# Editing an antibody Fv against UPF0148 protein YN1551_1488

A lone tyrosine, set in a loop beside a highly charged helix, marks the site considered here on UPF0148 protein YN1551_1488 from Saccharolobus islandicus. Every structure and outcome below is computed, and none is measured.

Target: MTNESEVGVKKAAELLRQGATMLEEACPICKMPLFKLKNGDVVCPVHGKVYIVKSDDEEKIVKRNLQLDEIESILIDGLYLSAKKMKEDPLDSERIIQIIRYLDALERLRKIKINSSE

Starting Fv: VH: QVQLQQSGPRLVRPSQTLSLTCAISGDSVSLGIYGWSWIRQSPSRGLEWLGRTYYRSSWYDDYAVSVKSRITVNPDTSRNQFTLQLNSVTPEDTALYYCARDPRYIVSAKIGFAYWGQGTLVTVSS VL: QSALTQPASVSGSPGQSITISCTGTSSDIGGGKYVSWYQQHPDKAPKVLLYEASKRASGVSSRFSGSKSGNTASLTISGLQAEDQADYHCSSLDSSGKWVFGGGTKLTVL

Computed backbone of the complex, before any changes:
């Protein structure tokens, strides 16, 4: 009955407390206002992440950011696996080099992501 | 340009599993912003949305109530495809099956199913 | 899980205007913006004509127009032409985020 709208209002208040910005756009499902989080994500308080894509250029930017996030996740997985294998053989110098290369790649990726968010 | 290409068998026996594949070009099943849906069409029911899969930090699915107990829609990121599996089929599942790019979760000037596969007529009969 | 109601068939003569209705509930057409209309010629996939009830997709003639009032959406085709003979479908996104379609309308151009 009213519980869904009360839950939405409470979640919206929490997002505002966390520093989110309320947008003019509304959720395509429930018409609650959408909120832009500090990390750049756009969310409905009830239905979660939503993409605002009003032009082909905006779609390209959103897709690029998603691709960079996936690459970061892959690099983190590789770093984690390398660290686990180094635990099994701490004297393996090739493993240490591999870890350093993953860390270098992640550092470079984060610079690219900062530039693309501008 | 976005294109959807379907494949799969056209004849399935009752009680078996109907399986279809939709290959995507011009977009990514996981890196895009869209969902990926199966829709079927029959003279008695018209167009009927069956379900979708979509990626938002992890994989999610939504299914029509009428088929929820029997359906699975799976992504295949390595081949940029998604599949339909419909278990325990009966002759009432005979239909023309389409895959389509699903615009749900998007605030866009282009809402609606704009991209469809070519369609696969699946007959369920012994 | 509401089906949208369309007339099974409609006919008109070249040059006339015809209107196809699509009736749902407050959970779908009445509650949302995402009402779409599709044209389907034989042996072809549906092609989107209108989205958000009244906005034309790219390349769609201004002869196609749409409106929504309460739980009913309407597609109007003015200046009817022979190539408009097709099946027409409406759809909506319901309040649970699932798509629902109408049963379809066969348009015959006399």
């Amino acid at each position: 009955m009213t519980n869904e709208s009360e839950v939405g209002v409470k979640k919206a208040a929490e997002l505002l407390r966390q520093g989110a910005t309320m947008l003019e756009e509304a959720c395509p499902i429930c018409k609650m206002p959408l909120f832009k989080l500090k990390n750049g994500d756009v969310v409905c308080p009830v239905h979660g992440k939503v993409y605002i894509v009003k032009s082909d250029d905006e779609e390209k930017i959103v897709k690029r950011n998603l691709q960079l996030d996936e690459i970061e996740s892959i690099l983190i997985d590789g770093l984690y696996l390398s660290a686990k294998k180094m635990k099994e053989d701490p004297l393996d110098s090739e493993r240490i080099i591999q870890i350093i290369r993953y860390l270098d790649a992640l550092e470079r990726l984060r610079k690219i992501k900062i530039n693309s968010s501008e | 340009q976005v294109q959807l290409q379907q494949s799969g068998p056209r004849l399935v026996r009752p009680s078996q599993t109907l399986s279809l594949t939709c290959a995507i070009s011009g977009d990514s099943v996981s890196l895009g912003i869209y969902g990926w849906s199966w829709i079927r069409q029959s003279p008695s029911r018209g167009l009927e949305w069956l379900g979708r899969t979509y990626y938002r930090s992890s994989w999610y699915d939504d299914y029509a109530v009428s088929v929820k107990s029997r359906i699975t829609v799976n992504p295949d990121t390595s081949r940029n495809q998604f599949t339909l599996q419909l278990n325990s089929v009966t002759p009432e599942d005979t239909a023309l099956y389409y895959c389509a790019r699903d615009p749900r979760y998007i605030v866009s000037a282009k809402i609606g199913f704009a991209y469809w596969g070519q369609g696969t007529l699946v007959t369920v009969s012994s | 899980q509401s089906a949208l109601t369309q007339p099974a068939s409609v006919s008109g003569s070249p040059g006339q205007s015809i209107t196809i209705s699509c009736t749902g509930t407050s959970s779908d057409i009445g509650g949302g913006k995402y009402v779409s209309w599709y044209q389907q010629h034989p042996d072809k996939a549906p092609k989107v004509l209108l989205y958000e009830a009244s906005k034309r997709a790219s390349g769609v003639s201004s002869r196609f127009s749409g409106s929504k009032s309460g739980n009913t959406a309407s597609l109007t085709i003015s200046g009817l032409q022979a190539e408009d003979q097709a099946d027409y479908h409406c759809s909506s996104l319901d309040s649970s985020g699932k798509w629902v379609f109408g049963g379809g309308t066969k348009l015959t151009v006399l």

Binder residues carry H: (heavy chain) or L: (light chain), and target residues have no prefix. Numbering is sequential along each chain. Each variant is built on the current lead, initially the starting Fv.

## Variant 1: H:Y105F, H:V107I, L:G31R, L:Y34A

These edits alter CDR-H3 and CDR-L1 of the starting Fv, whose placement is too uncertain to assign contacts. Predicted binding is about unchanged. The placement stays unresolved, and the edits are dropped.

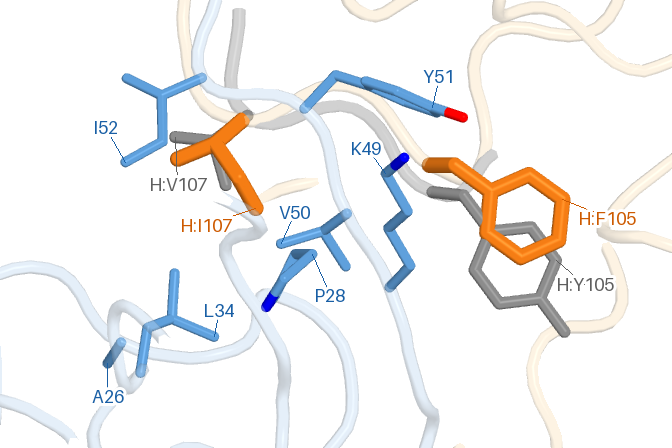
H:V107I and H:Y105F near P28, L34 and Y51, with old side chains gray, new ones orange and target residues blue. Dashes in these pictures mark polar contacts in a single prediction; the text follows the consensus of the predictions, so the two can differ.

## Variant 2: H:I106L, H:A109G

Two CDR-H3 residues without assignable contacts change, one shifting its branch point and the other losing a methyl. A slight predicted gain makes this the current lead. The Fv now takes a defined position, with H:L106 against V53 and H:G109 making no stable contact. Either edit may ease the loop's fit by relaxing its backbone.

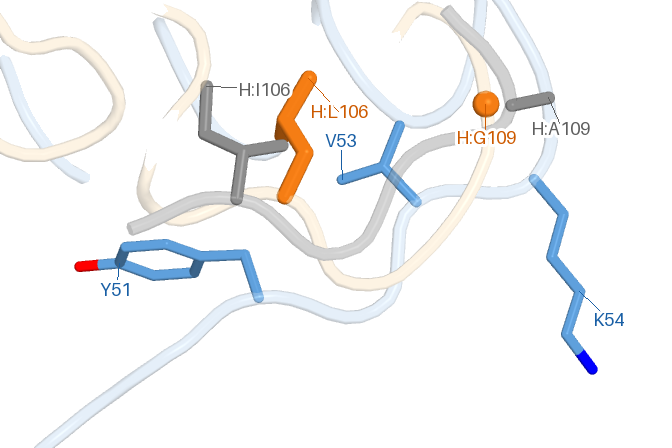
H:I106L and H:A109G beside Y51, V53 and K54.

## Variant 3: H:K110R, L:G31N

H:K110 forms a salt bridge with D56, and L:G31 grazes K31. Predicted binding holds level, so the lead stands. Arginine keeps the bridge, L:N31 gains a backbone hydrogen bond to K31, H:V107 meets P28 and H:G109 bonds to the V53 backbone. Losing the contact of H:L106 with V53 may offset these additions.

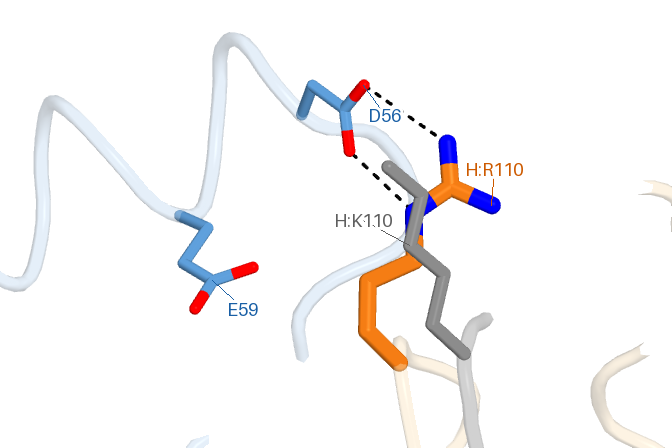
H:K110R with D56 and E59.

## Variant 4: H:R104K, H:Y105F, H:K110R

H:R104 rests on I29, H:Y105 contacts V50 and Y51, and H:K110 pairs with D56. No appreciable change is predicted, and the lead stays. H:F105 preserves the tyrosine's backbone hydrogen bond with Y51, suggesting that the hydroxyl is dispensable. H:R110 also reaches E59, but the looser contact of H:K104 with I29 may cancel any benefit.

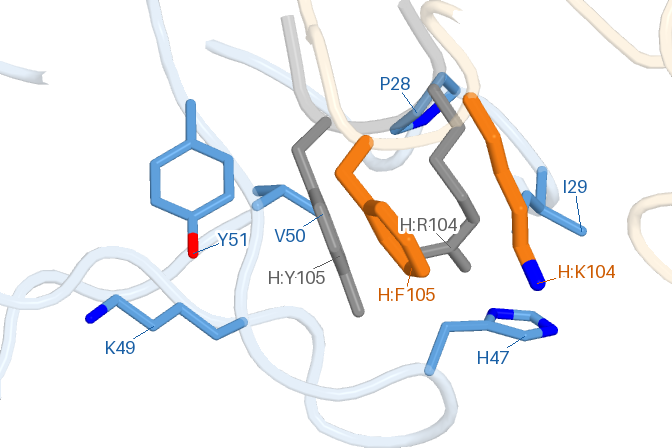
H:Y105F and H:R104K near I29, V50 and Y51.

## Variant 5: H:Y105H, L:G97N

H:Y105 lies against V50 and Y51, while L:G97 in CDR-L3 brushes I29. The pair is predicted to weaken binding. No reliable placement remains. Histidine may be too polar for this patch, although the asparagine could also be responsible.

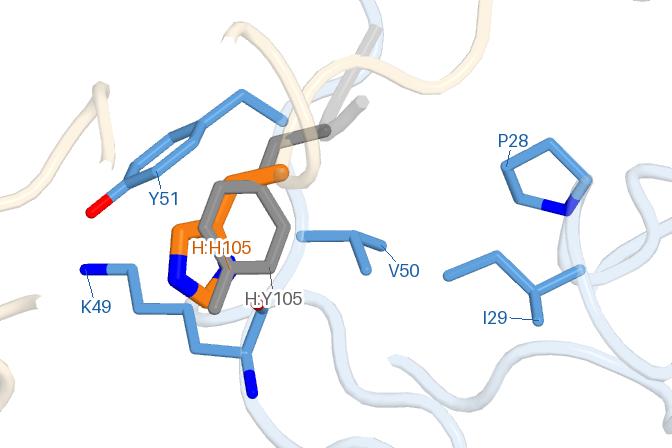
H:Y105H beside K49, V50 and Y51.

## Variant 6: H:G32Y, H:R56W

H:G32 in CDR-H1 skims Y51 and L66, and H:R56 in CDR-H2 leans on K49. The result is a predicted loss. The new contacts are uncertain, but two large rings may crowd the approach to Y51.

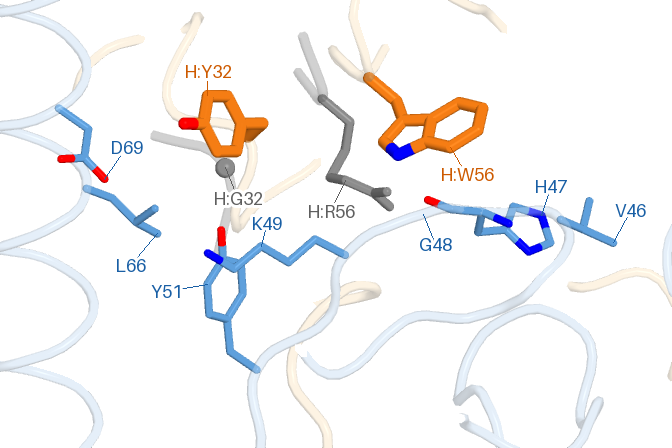
H:R56W and H:G32Y near K49, Y51 and L66.

## Variant 7: H:L31Y, H:S108M, L:Y34K

H:L31 sits against helix residues K63 and L66, H:S108 grazes V53 and K54, and L:Y34 has no stable partner. Binding is predicted to weaken. The Fv loses its defined position, perhaps because the larger heavy-chain residues lack room.

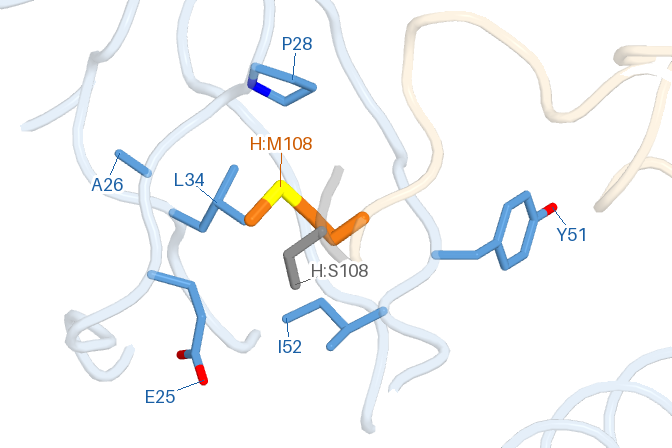
H:S108M near E25, P28 and L34, with the old binder overlaid on the new pose.

## Variant 8: H:S30K, H:R104Y

H:S30 hydrogen-bonds to E70, and H:R104 contacts I29. Replacing them brings a predicted loss. Lysine could in principle pair with E70, but the complex is too uncertain to show this or to explain the loss.

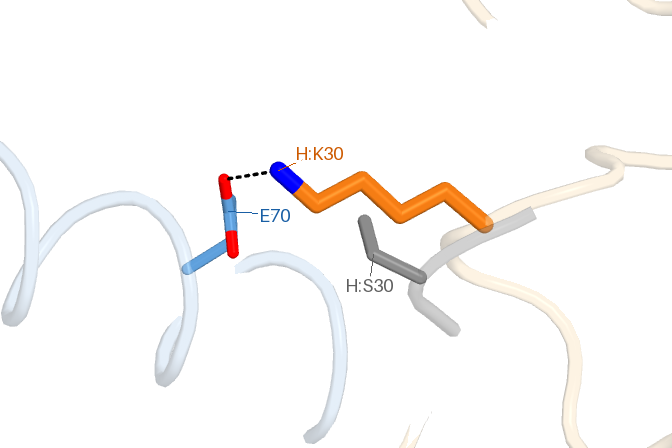
H:S30K with E70.

## Variant 9: H:Y105I, H:S108I, L:Y34D

H:Y105 covers V50 and Y51, H:S108 lies at the fringe of V53 and K54, and L:Y34 lacks a lasting contact. These edits are predicted to weaken binding. The placement becomes unreliable. Losing the ring beside Y51 is one plausible cause, and added β-branching in CDR-H3 is another.

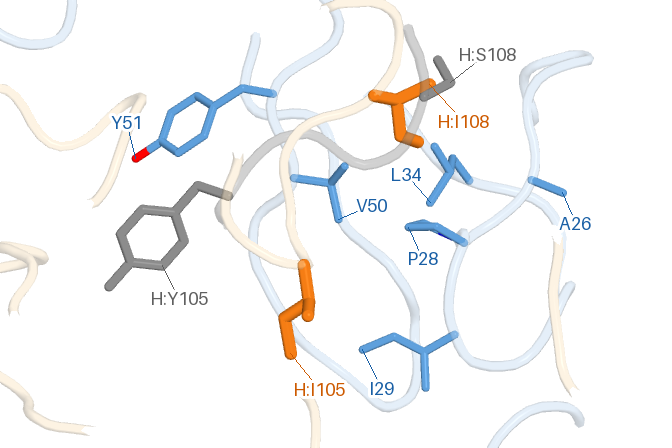
H:S108I and H:Y105I near P28, V50 and Y51, with the old binder overlaid on the new pose.

## Variant 10: H:D27V, H:L31T, H:L106M, L:L93W

H:D27 forms a salt bridge with K63, H:L31 contacts K63 and L66, H:L106 meets V53, and L:L93 brushes P28. A large predicted loss follows. No dependable contacts remain. Removing both a charge pair and a nonpolar contact from the helix is probably costly, and tryptophan may crowd P28.

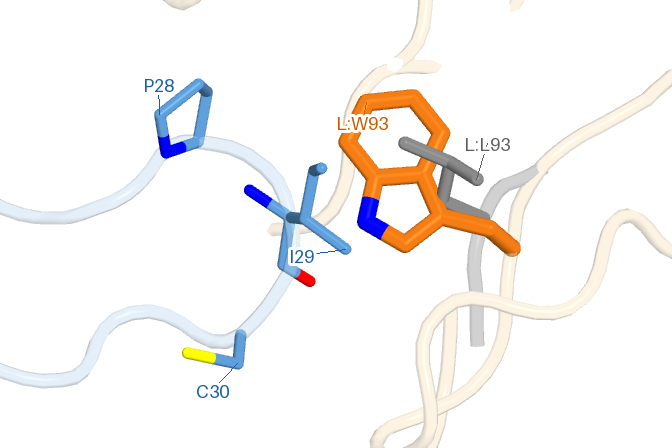
L:L93W near P28, I29 and C30, with the old binder overlaid on the new pose.

## Variant 11: H:Y105F, H:K110R, H:F113I

H:Y105 contacts V50 and Y51, H:K110 pairs with D56, and H:F113 has no stable target contact. The combination is predicted to strengthen binding and becomes the current lead. H:F105 keeps the packing and backbone bond with Y51, H:R110 bridges D56 and E59, and H:V107 gains P28.

Variant 4 shares the first two edits without a gain, which points to H:I113 or to keeping H:R104. H:I113 stays off the target, so its contacts offer no explanation.

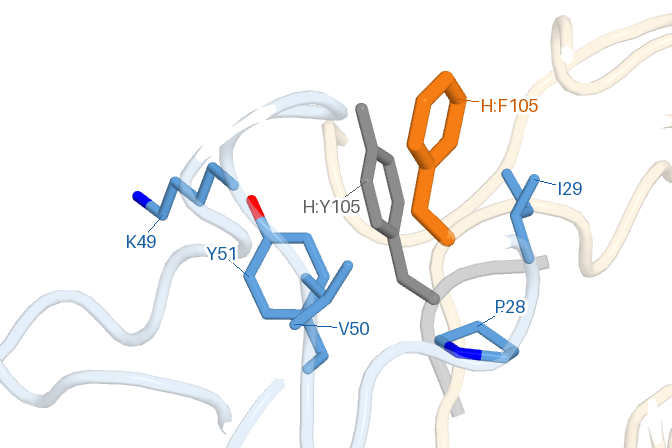
H:Y105F near I29, V50 and Y51.

## Variant 12: L:G31N, L:G32S, L:K33D, L:Y34A

In CDR-L1, L:G31, L:G32 and L:K33 all graze K31, L:G31 also skims I29, and L:Y34 rests on P28. The set yields a predicted gain and is carried forward as the current lead.

L:N31 hydrogen-bonds to the I29 backbone. L:D33 lies against P28, bonds with it backbone to backbone, and forms a salt bridge with K31. L:S32 stays peripheral, and L:A34 gives up P28. Swapping a like charge for an opposite one beside K31 probably helps, though no edit is isolated.

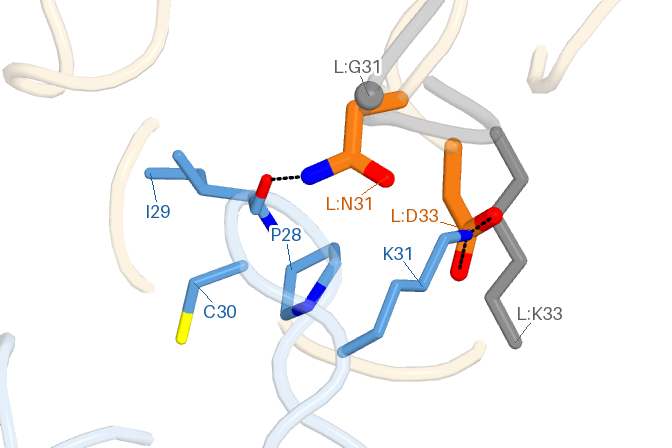
L:G31N and L:K33D with P28, I29 and K31.

## Variant 13: H:G109A, H:R110L, L:N31G, L:S32Y

H:G109 brushes V53, H:R110 bridges D56 and E59, L:N31 bonds to I29, and L:S32 skims P28 and K31. Binding is predicted to weaken sharply. The placement is unresolved, as in the other designs with H:A109. That hints at a need for glycine, but the removed polar side chains and added tyrosine may also matter.

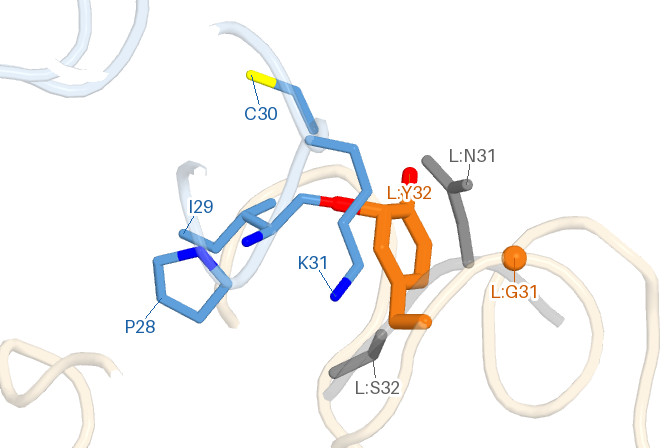
L:S32Y and L:N31G beside P28, I29 and K31.

## Variant 14: H:I33M, H:R110L, L:N31S

H:I33 contacts Y51 and V62, H:R110 pairs with D56 and E59, and L:N31 bonds to the I29 backbone. Predicted binding is essentially the same, leaving the lead in place. H:M33 additionally reaches E59, K63 and L66, and L:S31 preserves the bond to I29, while H:L110 loses both salt bridges. Broader packing along the helix may compensate for the missing charge.

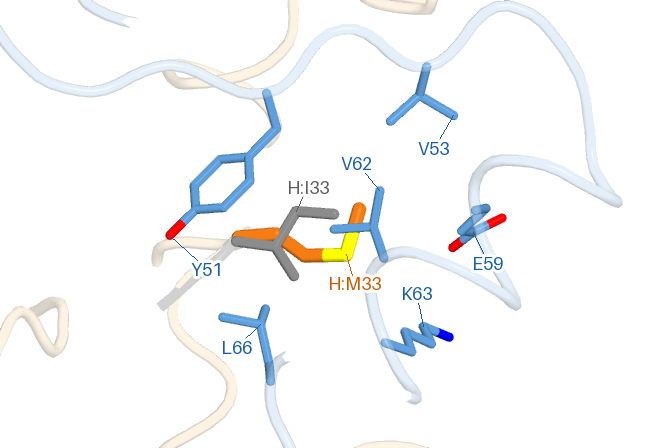
H:I33M among Y51, E59, V62, K63 and L66.

## Variant 15: H:G32E, H:R104Q, L:A53V

H:G32 grazes Y51, H:R104 lightly contacts I29 and H47, and L:A53 in CDR-L2 has no stable partner. The outcome is a predicted loss. H:E32 gains a salt bridge with K49, but H:Q104 disengages, H:R56 loses Y51, H:V107 loses L34, and L:N31 loses its bond to I29. The new charge pair apparently cannot repay these disturbances.

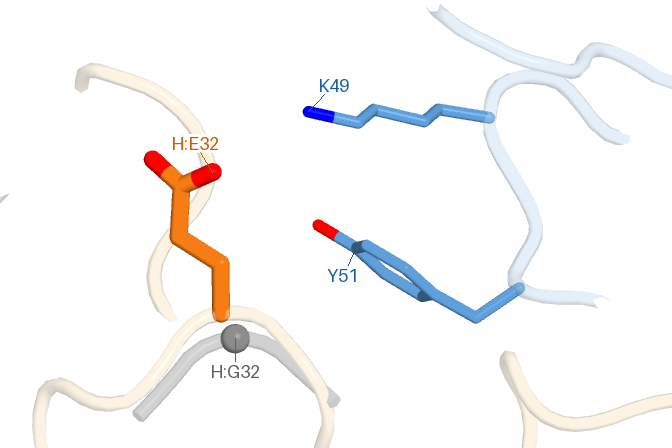
H:G32E with K49 and Y51.

## Variant 16: H:R56F, H:R101Q

H:R56 lies along K49 and Y51, while H:R101 pairs with E59 close to the like-charged K63. Binding is predicted to weaken slightly. Phenylalanine keeps both contacts, but H:Q101 has no stable partner and L:N31 loses its bond to I29. The E59 bridge may be worth more than relief from repulsion by K63.

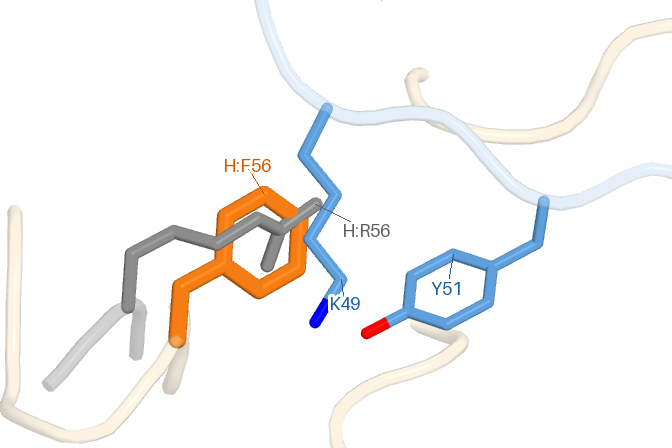
H:R56F with K49 and Y51.

## Variant 17: H:Y34D, H:L106Y, L:D33M

H:Y34 hydrogen-bonds to E59 and lies against E59 and K63, H:L106 meets V53, and L:D33 engages P28 and K31. Together the edits give a predicted loss. H:D34 pairs with K63 but sits near the acidic E59, and L:M33 keeps P28 without the K31 bridge. H:Y106 still contacts V53, so poorer charge matching is a likely cause, alongside the loss of L:N31's bond to I29.

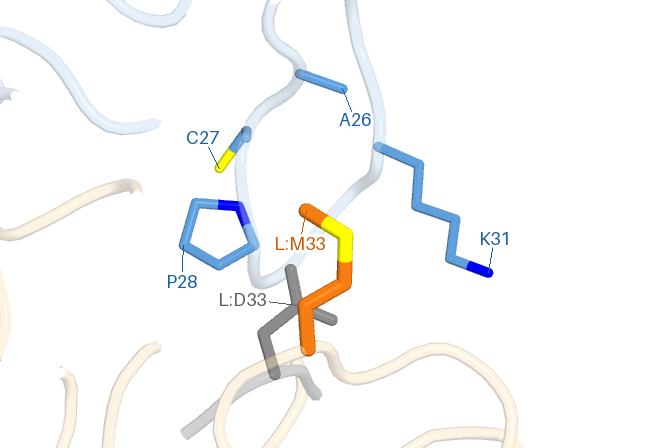
L:D33M near P28 and K31.

## Variant 18: H:S30N, H:R56E, L:L93S

H:S30 skims E70, H:R56 contacts K49 and Y51, and L:L93 rests on I29. The predicted loss is large. H:N30 stays peripheral, and H:E56 leaves Y51 for G48 and a bond to the K49 backbone, forming no salt bridge. L:S93 gives up I29, H:I111 loses P28, and CDR-L1 loses its hydrogen bonds to both residues. Removing the leucine may loosen this whole patch.

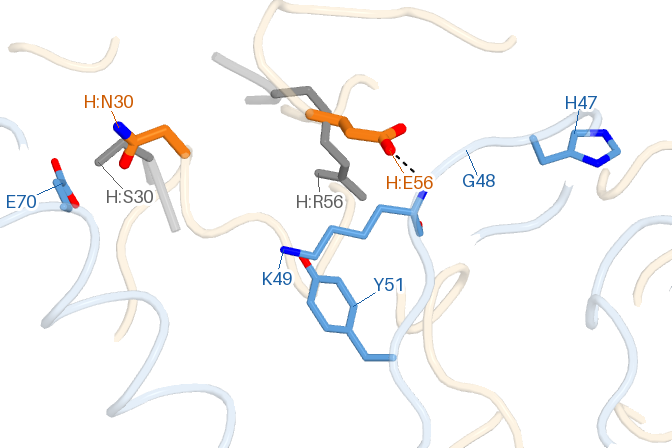
H:R56E and H:S30N near G48, K49, Y51 and E70.

## The resulting design

Variant 12 is the best overall, with a large predicted gain over the start and an interface modelled with moderate confidence. It carries H:Y105F, H:I106L, H:A109G, H:K110R, H:F113I, L:G31N, L:G32S, L:K33D and L:Y34A.

Final Fv: VH: QVQLQQSGPRLVRPSQTLSLTCAISGDSVSLGIYGWSWIRQSPSRGLEWLGRTYYRSSWYDDYAVSVKSRITVNPDTSRNQFTLQLNSVTPEDTALYYCARDPRFLVSGRIGIAYWGQGTLVTVSS VL: QSALTQPASVSGSPGQSITISCTGTSSDIGNSDAVSWYQQHPDKAPKVLLYEASKRASGVSSRFSGSKSGNTASLTISGLQAEDQADYHCSSLDSSGKWVFGGGTKLTVL

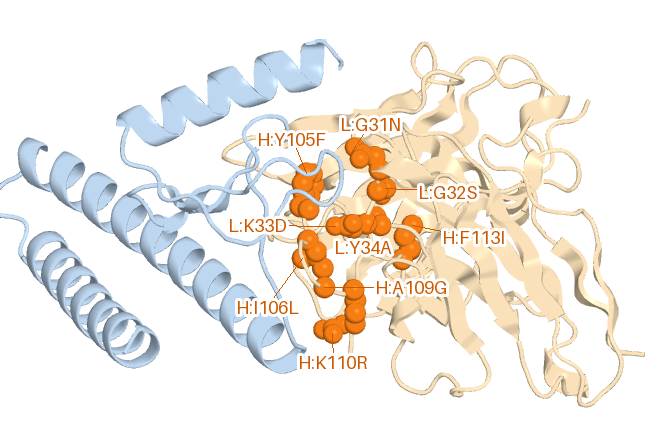
The final complex, with the target pale blue, the binder pale orange and side chains that differ from the start as orange spheres.

## What this target wants from a binder

The predictions favor a nonpolar CDR-H3 running along target residues V50 to V53. H:F105 and H:V107 supply backbone hydrogen bonds, and the valine nestles among P28, L34, V50 and I52. The preferred loop has phenylalanine or tyrosine at H:105, leucine at H:106 and glycine at H:109.

On the helix, they favor matched charges around nonpolar packing: H:D27 for K63, H:R101 and the hydrogen-bonding H:Y34 for E59, and aliphatic residues at H:31 and H:33. H:R110 suits D56 and E59 but appears replaceable when packing grows elsewhere. Beside the helix, H:56 suits a side chain that spans K49 and Y51, as arginine does.

Around P28 to K31, they favor a small hydrogen-bonding residue at L:31, an acid at L:33, and hydrophobic residues at L:93 and H:111.

Predicted losses accompany larger residues at H:32 or H:108, acids at H:34 or H:56, and replacement of leucine at H:31 or L:93. Because every variant combines edits, these preferences for single positions remain inferences.